# Nanobody variants against an archaeal DUF3227 domain-containing protein

Target, the DUF3227 domain-containing protein: MNSANFDDLVSQSVTEAMSEILGTNTWKAINFFFDTKTAARKPEAFATLLDKMFGLTSKVLQRKIGEILLGKVGSVQQSSNNLDFRQSLQLAKARFPMPSLSGQLKS

Starting nanobody, numbered sequentially along the chain: QVQLQESGGGLVQAGGSLRLSCTTSGFPFEDLFLSWFRQAPGEEREFVGAIVPVLGITDYADSVKGRFTISRDNAKNTFYLQMNSLKTEDTAVYYCAAALNIVRIYTGNPEYWGQGTQVTVSS

Here is the predicted structure of the unmutated complex.
């Protein structure tokens, strides 16, 4: 639906996850390799990039991104299985807060 | 085991140029995160630059930006450091290094190191 605000939410979730898991200084050093603004539009490509750049740590990062993203859309996931980035994004997009059709999004 | 061998070091006058090579074996070259580090006498080893294999994007320490260029030749399993406009401050042992993920490079903890090659820049 409205992907502009959702794209930013995903980008923010990536940034927060990376900073938390890798540390802020490490993330500052490497973030230019990652186009977080397009992660929501090309989620399979972004997940593949994470796998290639981080190896086994990629799974930890993808789970953390998903956890943060789902929290931002108001979904406190009762622990289900190990969601990867793409799965978390699908779930979050289905639940992304929309204004009621009578309302409007406020930032 | 990943093996790294540097070559191309030597003595060069300030303002001159030198090209270092690092040949790799023992792991698919295109999957390695490759970097150059250097260590001057009495100093800690410092990051010089890196190339990300998937993206082909390079990054450099501020002290060498615009003067040093990293490139690679996948057919020869070799990557290079072209050093231009050399300064006496560039005198150091230069090491190539390889890692299996990007974090190891930027925390200064790559898994594999070459033996180093001396670069000496005279005035």
């Amino acid at each position: 639906m409205n992907s502009a605000n959702f794209d930013d939410l995903v980008s923010q979730s990536v940034t927060e996850a990376m900073s938390e898991i890798l540390g802020t200084n490490t993330w500052k050093a490497i973030n230019f390799f990652f186009d977080t603004k397009t992660a929501a539009r090309k989620p399979e490509a972004f997940a593949t990039l994470l796998d290639k750049m981080f190896g086994l740590t990629s799974k930890v990062l993808q789970r953390k991104i998903g956890e943060i993203l789902l929290g931002k859309v108001g979904s406190v996931q009762q622990s289900s299985n190990n969601l990867d980035f793409r799965q978390s994004l699908q779930l979050a997009k289905a639940r992304f807060p929309m204004p009621s059709l009578s309302g409007q999004l406020k930032s | 085991q990943v093996q790294l061998q540097e070559s191309g070091g030597g003595l060069v006058q300030a303002g001159g140029s030198l090209r270092l090579s690092c040949t790799t074996s023992g792991f698919p070259f295109e999957d390695l995160f490759l970097s150059w580090f250097r260590q001057a006498p009495g100093e800690e080893r410092e990051f010089v630059g890196a190339i990300v294999p998937v993206l082909g994007i390079t990054d450099y320490a501020d002290s060498v930006k615009g003067r040093f260029t990293i490139s690679r030749d996948n057919a020869k399993n070799t990557f290079y450091l072209q050093m231009n406009s050399l300064k006496t401050e560039d005198t150091a042992v230069y090491y190539c290094a390889a890692a299996l993920n990007i974090v190891r490079i930027y925390t200064g903890n790559p898994e594999y190191w070459g033996q180093g090659t001396q670069v000496t820049v005279s005035s």

All structures and changes in binding described here are computed predictions, not measurements.

1. Binder Ile57 to Lys changes a CDR2 residue that rests against target Phe33. The mutant is predicted to bind better and becomes the incumbent, the best design so far and the base for the next mutant. Lys57 keeps that contact and adds a hydrogen bond to the backbone of target Phe32. Its long hydrocarbon stem probably stands in for isoleucine while its amine supplies the bond.

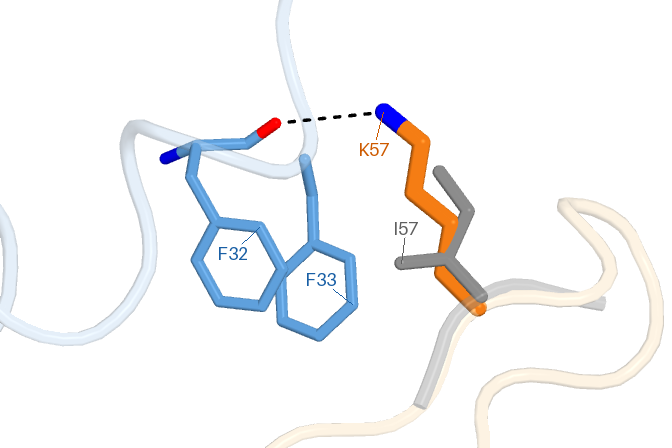
Binder Ile57 to Lys beside target Phe32 and Phe33, with the old side chain gray, the new one orange and target residues blue. Only one of the repeated predictions is pictured each time, with dashes for its possible hydrogen bonds; the text goes by what most predictions agree on, which may be fewer bonds.

2. Binder Phe33 to Arg replaces a CDR1 ring lying against target Lys52 and Met53. It ranks worse, and the incumbent stays. No reliable pose emerges, but a positive charge would plausibly be unwelcome beside a lysine and a nonpolar methionine.

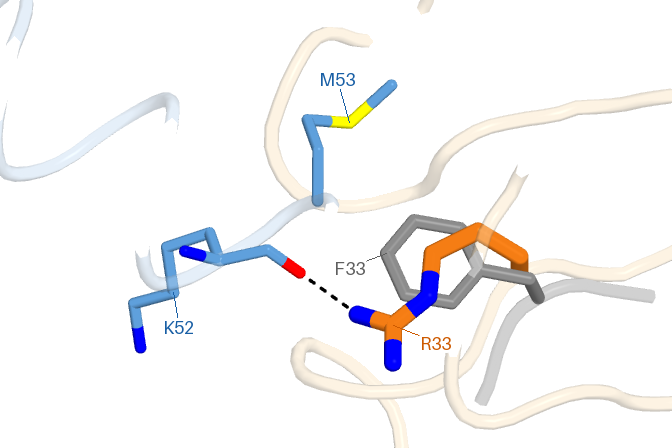
Binder Phe33 to Arg, with target Lys52 and Met53.

3. Binder Val52 to Lys and Asp59 to Arg come together in CDR2. The valine touches target Phe33 and Met53, and the aspartate touches target Phe32. The pair is a large predicted loss and is dropped. The modelled complex is uncertain. Burying a charge at position 52 or reversing one at 59 could each be costly, and their effects cannot be separated.

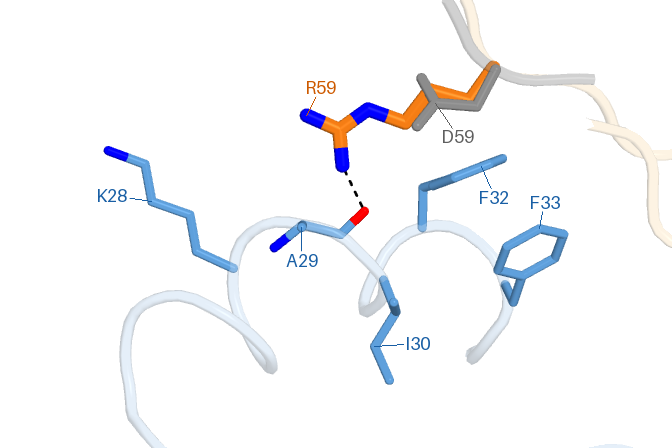
Binder Asp59 to Arg, with target residues including Lys28, Phe32 and Phe33.

4. Binder Tyr106 to Asp alters a CDR3 residue that covers target Ala29, Ile30 and Phe33. The mutation is predicted to be strongly deleterious and is not kept. The mutant cannot be placed with confidence, but a short, charged side chain is probably a poor substitute for a broad ring on this nonpolar helical surface.

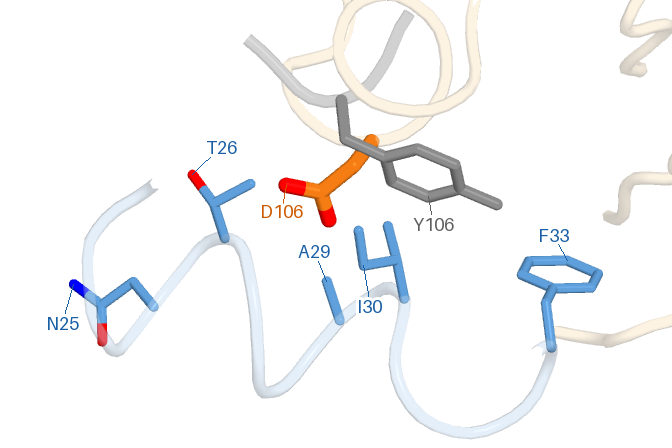
Binder Tyr106 to Asp, with target residues including Ala29, Ile30 and Phe33.

5. Binder Asp59 to Ile puts a branched hydrocarbon where the aspartate meets target Phe32. The mutant ranks far worse, so Asp59 stays. There is no dependable pose, and the old contact does not explain the result, since isoleucine would ordinarily suit an aromatic neighbor.

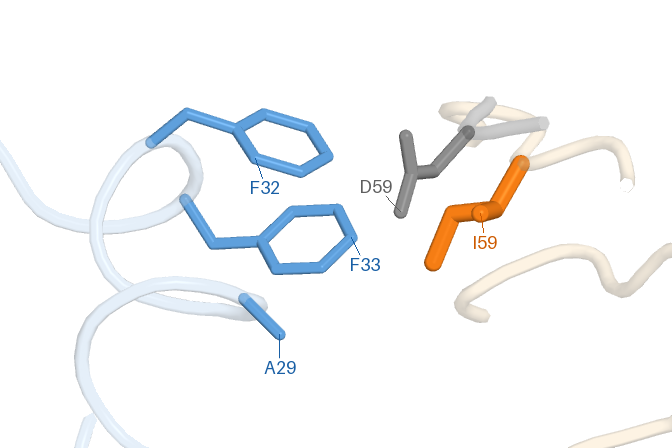
Binder Asp59 to Ile, with target Ala29, Phe32 and Phe33.

6. Binder Phe33 to Ile exchanges the ring against target Lys52 and Met53 for a smaller aliphatic group. A large predicted gain makes this the incumbent. Ile33 touches only Met53, while binder Asp31 gains a salt bridge with target Lys52 and binder Asn101 a hydrogen bond to the backbone of target Phe54. Binder Lys57 takes over from Asp59 in packing against target Phe32. The smaller side chain may let the surrounding loops settle more favorably while keeping the methionine covered.

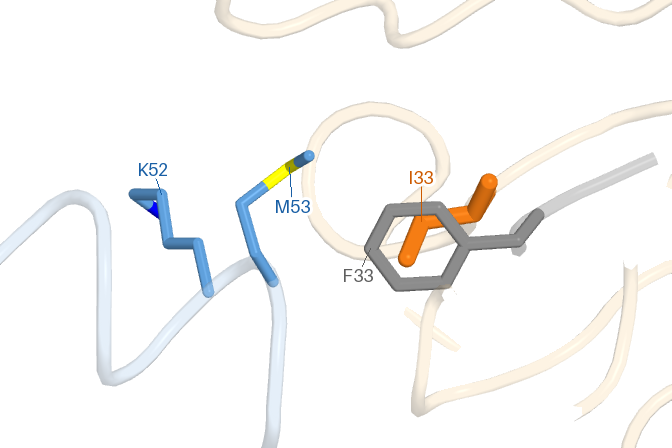
Binder Phe33 to Ile, with target Lys52 and Met53.

7. Binder Val52 to Tyr enlarges a residue tucked against target Phe33 and Met53. The mutant is predicted to bind far worse and is set aside. Its pose is unresolved, though a site that fits valine may well lack room for a phenol ring.

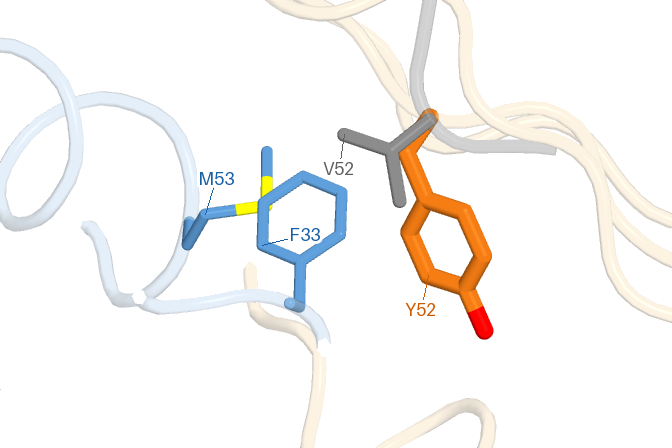
Binder Val52 to Tyr, with target Phe33 and Met53.

8. Binder Asp31 to Asn is paired with Ile102 to Gly. Asp31, in CDR1, forms the salt bridge with target Lys52. Ile102, in CDR3, sits among target Ile30, Phe33, Met53 and Phe54, and its backbone hydrogen-bonds to that of Met53. The pair ranks far worse and is not carried forward. No trustworthy structure results. Stripping out so central a side chain probably leaves a cavity, but losing the charge at 31 may also contribute.

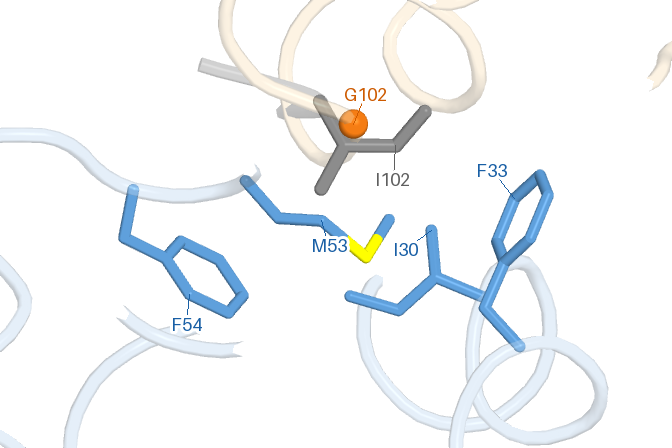
Binder Ile102 to Gly, with target Ile30, Phe33, Met53 and Phe54.

9. Binder Ile33 to Phe accompanies Leu55 to Gln. Ile33 touches target Met53, and Leu55, in CDR2, lies against target Phe33, Leu49 and Met53. The result is a predicted loss, leaving the incumbent in place. The restored ring still meets Met53, but Gln55 makes no lasting contact. Binder Val54 picks up target Leu49 and binder Asp59 regains target Phe32, while binder Asn101 loses its bond to the target backbone and binder Val103 leaves target Thr26. A polar amide probably suits the leucine's greasy site poorly, although either mutation could be responsible.

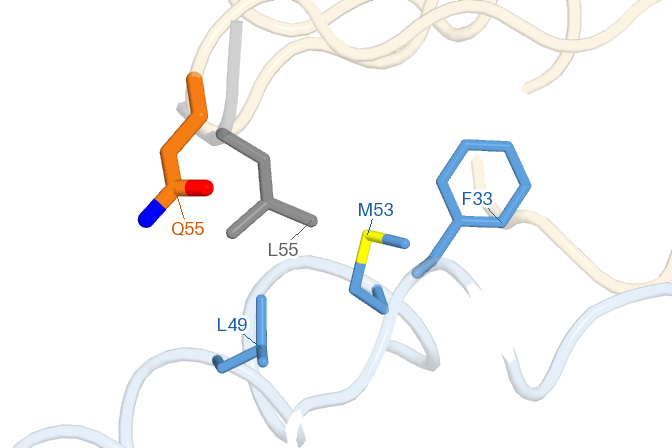
Binder Leu55 to Gln, with target Phe33, Leu49 and Met53.

10. Binder Val103 to Leu lengthens a CDR3 side chain that contacts target Leu22, Thr26 and Phe54. It is predicted to be strongly deleterious and is discarded. Leu103 still reaches Leu22 and Phe54 but no longer Thr26. That difference hardly accounts for so large an effect; the longer side chain may fit awkwardly in a tight space.

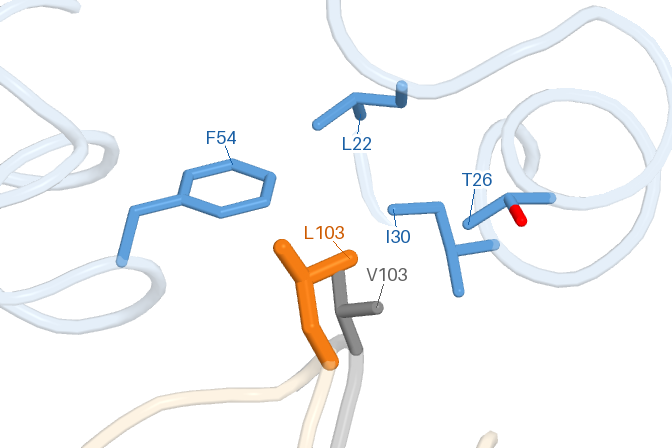
Binder Val103 to Leu, with target Leu22, Thr26, Ile30 and Phe54.

11. Binder Val54 to Phe and Ile102 to Trp introduce two aromatic rings. Val54, in CDR2, touches target Lys52, and Ile102 occupies the patch formed by target Ile30, Phe33, Met53 and Phe54. The mutant ranks far worse, and the incumbent is unchanged. The pose is too uncertain to assign contacts. Tryptophan could overfill the isoleucine's site, but this mutant does not isolate it.

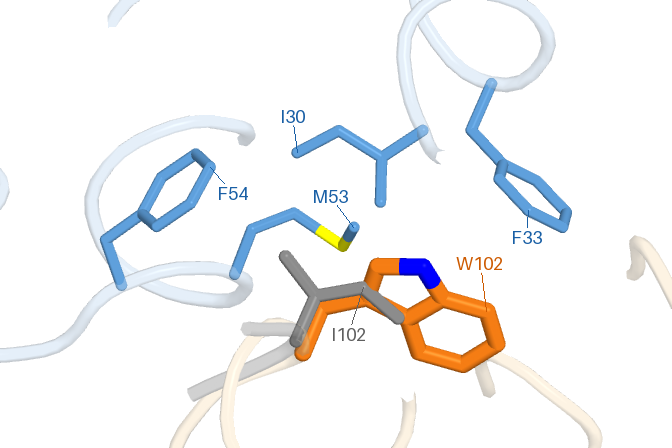
Binder Ile102 to Trp, with target Ile30, Phe33, Met53 and Phe54.

12. Binder Ile102 to Tyr changes only the residue nestled among target Ile30, Phe33, Met53 and Phe54. The predicted loss is large, and isoleucine stays. Again no convincing complex is modelled. Together with the mutants carrying glycine and tryptophan, this suggests that the site prefers a medium-sized aliphatic side chain.

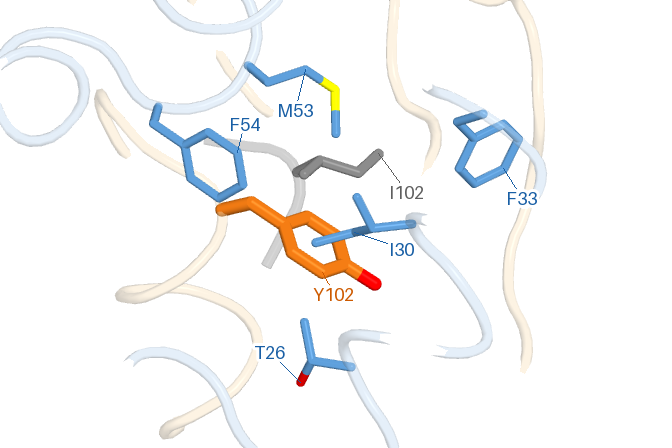
Binder Ile102 to Tyr, with target Thr26, Ile30, Phe33, Met53 and Phe54.

13. Binder Asn101 to Glu affects a CDR3 residue that leans on target Phe54 and hydrogen-bonds both to its backbone and to target Thr57. The mutant is predicted to bind worse and is not retained. Glu101 touches target Phe54 and Gly55 but makes neither bond. It lacks the amide donor, and its extra length probably carries the polar end out of position.

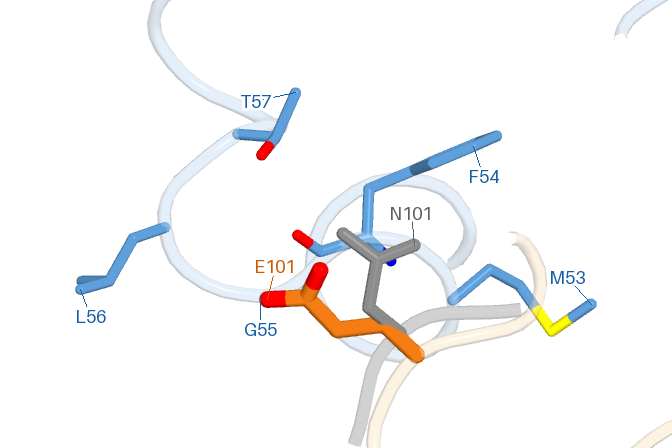
Binder Asn101 to Glu, with target residues including Phe54, Gly55 and Thr57.

14. Binder Val54 to Phe is combined with Val103 to Ala. The first valine touches target Lys52, and the second touches target Leu22, Thr26 and Phe54. The pair is predicted to be beneficial, and both mutations enter the incumbent. Binder Phe54 spans target Leu49 and Lys52, whereas Ala103 only grazes the valine's former partners. Binder Asp59 returns to target Phe32, and binder Asn101 loses its bond to the target backbone. Wider coverage by the ring, less crowding at 103, or both could explain the gain. The ring's acceptability here also points to tryptophan as the likelier problem in mutant 11.

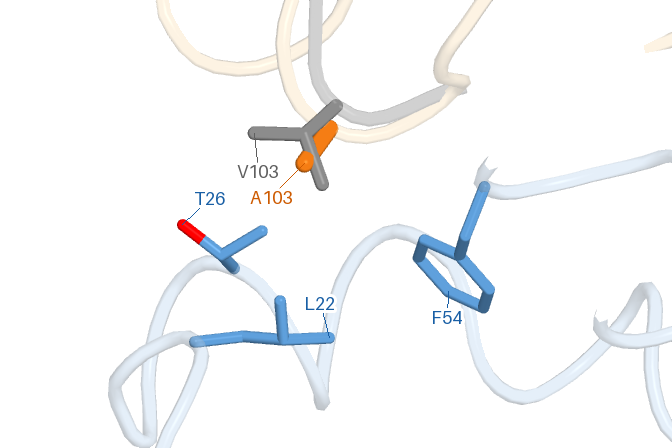
Binder Val103 to Ala, with target Leu22, Thr26 and Phe54.

15. Binder Tyr106 to Val substitutes a small nonpolar group for the ring over target Ala29, Ile30 and Phe33. It ranks far worse, so tyrosine remains. Val106 holds on to Ala29 and Ile30 but misses Phe33, and binder Leu55 loses contact with target Met53. Given the aspartate result as well, this position seems to need reach and surface area beyond simple hydrophobicity.

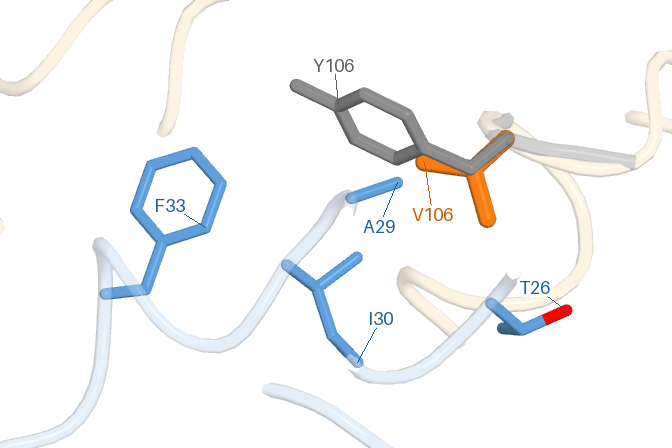
Binder Tyr106 to Val, with target Thr26, Ala29, Ile30 and Phe33.

16. Binder Ile33 to Phe, this time alone, restores the starting residue where isoleucine touches target Met53. The mutation is predicted to be deleterious and is dropped. The ring keeps that contact and binder Phe54 also reaches Met53, but binder Asp31 loses its salt bridge with target Lys52, and binder Asn101 its hydrogen bond to target Thr57. As in mutant 6, bulk at this position appears to interfere with polar contacts nearby.

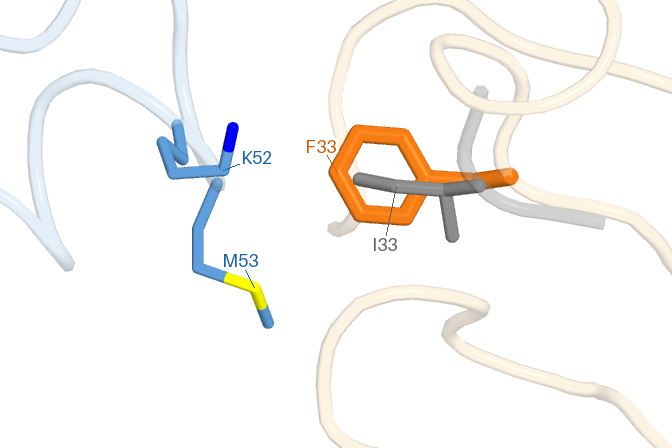
Binder Ile33 to Phe, with target Lys52 and Met53.

17. Binder Asn101 to Phe replaces the small amide that touches target Phe54 and hydrogen-bonds to target Thr57. The mutant is predicted to bind far worse, and the incumbent stands. Its placement is doubtful, but phenylalanine cannot make that bond and is probably too bulky for the site.

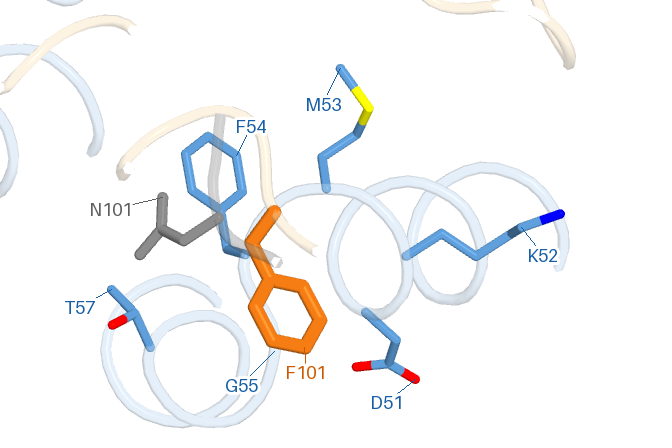
Binder Asn101 to Phe, with target residues including Phe54, Gly55 and Thr57.

18. Binder Asn101 to Asp puts a carboxylate in place of the amide beside target Phe54 and Thr57. The mutation is predicted to be neutral, and the incumbent keeps asparagine. Asp101 preserves both the packing against Phe54 and the hydrogen bond to Thr57. Comparison with glutamate and phenylalanine suggests that short length and hydrogen bonding matter more here than charge.

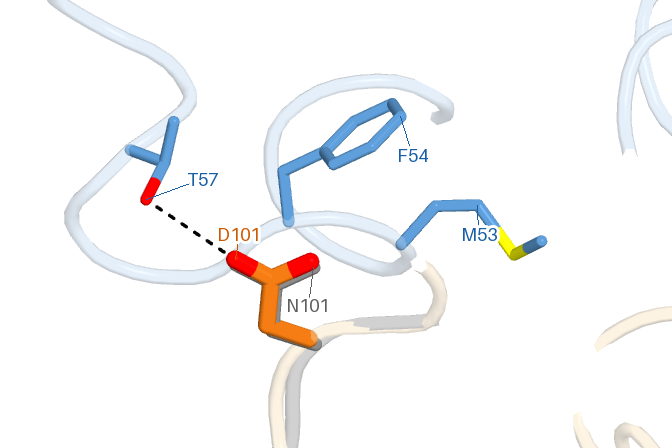
Binder Asn101 to Asp, with target Met53, Phe54 and Thr57.

The best design overall is mutant 14, which carries Phe33 to Ile, Val54 to Phe, Ile57 to Lys and Val103 to Ala. It ranks far better than the starting nanobody, and its interface is modelled with confidence.

Final sequence: QVQLQESGGGLVQAGGSLRLSCTTSGFPFEDLILSWFRQAPGEEREFVGAIVPFLGKTDYADSVKGRFTISRDNAKNTFYLQMNSLKTEDTAVYYCAAALNIARIYTGNPEYWGQGTQVTVSS

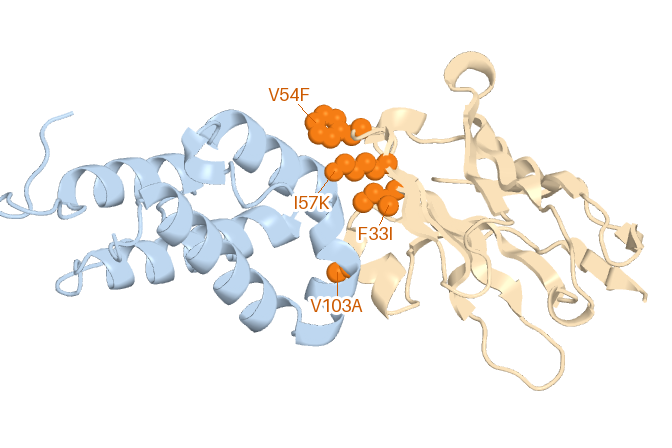
The whole final complex, with the target pale blue, the binder pale orange and the side chains that differ from the start as orange spheres.

The predictions favor a binder that covers the target's nonpolar helical surface around Ile30, Phe33, Leu49, Met53 and Phe54 with closely fitted side chains. In CDR3, that means a medium aliphatic residue like Ile102 at the center, its backbone bonded to target Met53, and a broad ring like Tyr106 reaching target Phe33. Compact hydrophobic residues at binder positions 33, 52 and 55 complete the core. Phenylalanine at binder position 54 and alanine at 103 are favored as a pair.

Around this core, the predictions favor binder Lys57 bonding to the backbone of target Phe32, binder Asp31 pairing with target Lys52, and a short Asn or Asp at binder position 101 bonding to target Thr57. Binder Asp59 is best retained, though the reason is unclear. Changes to avoid in the binder are extra bulk at 33, 52, 101, 102 or 103, a small residue at 106, and probably glycine at 102 or charged and polar groups within the nonpolar core.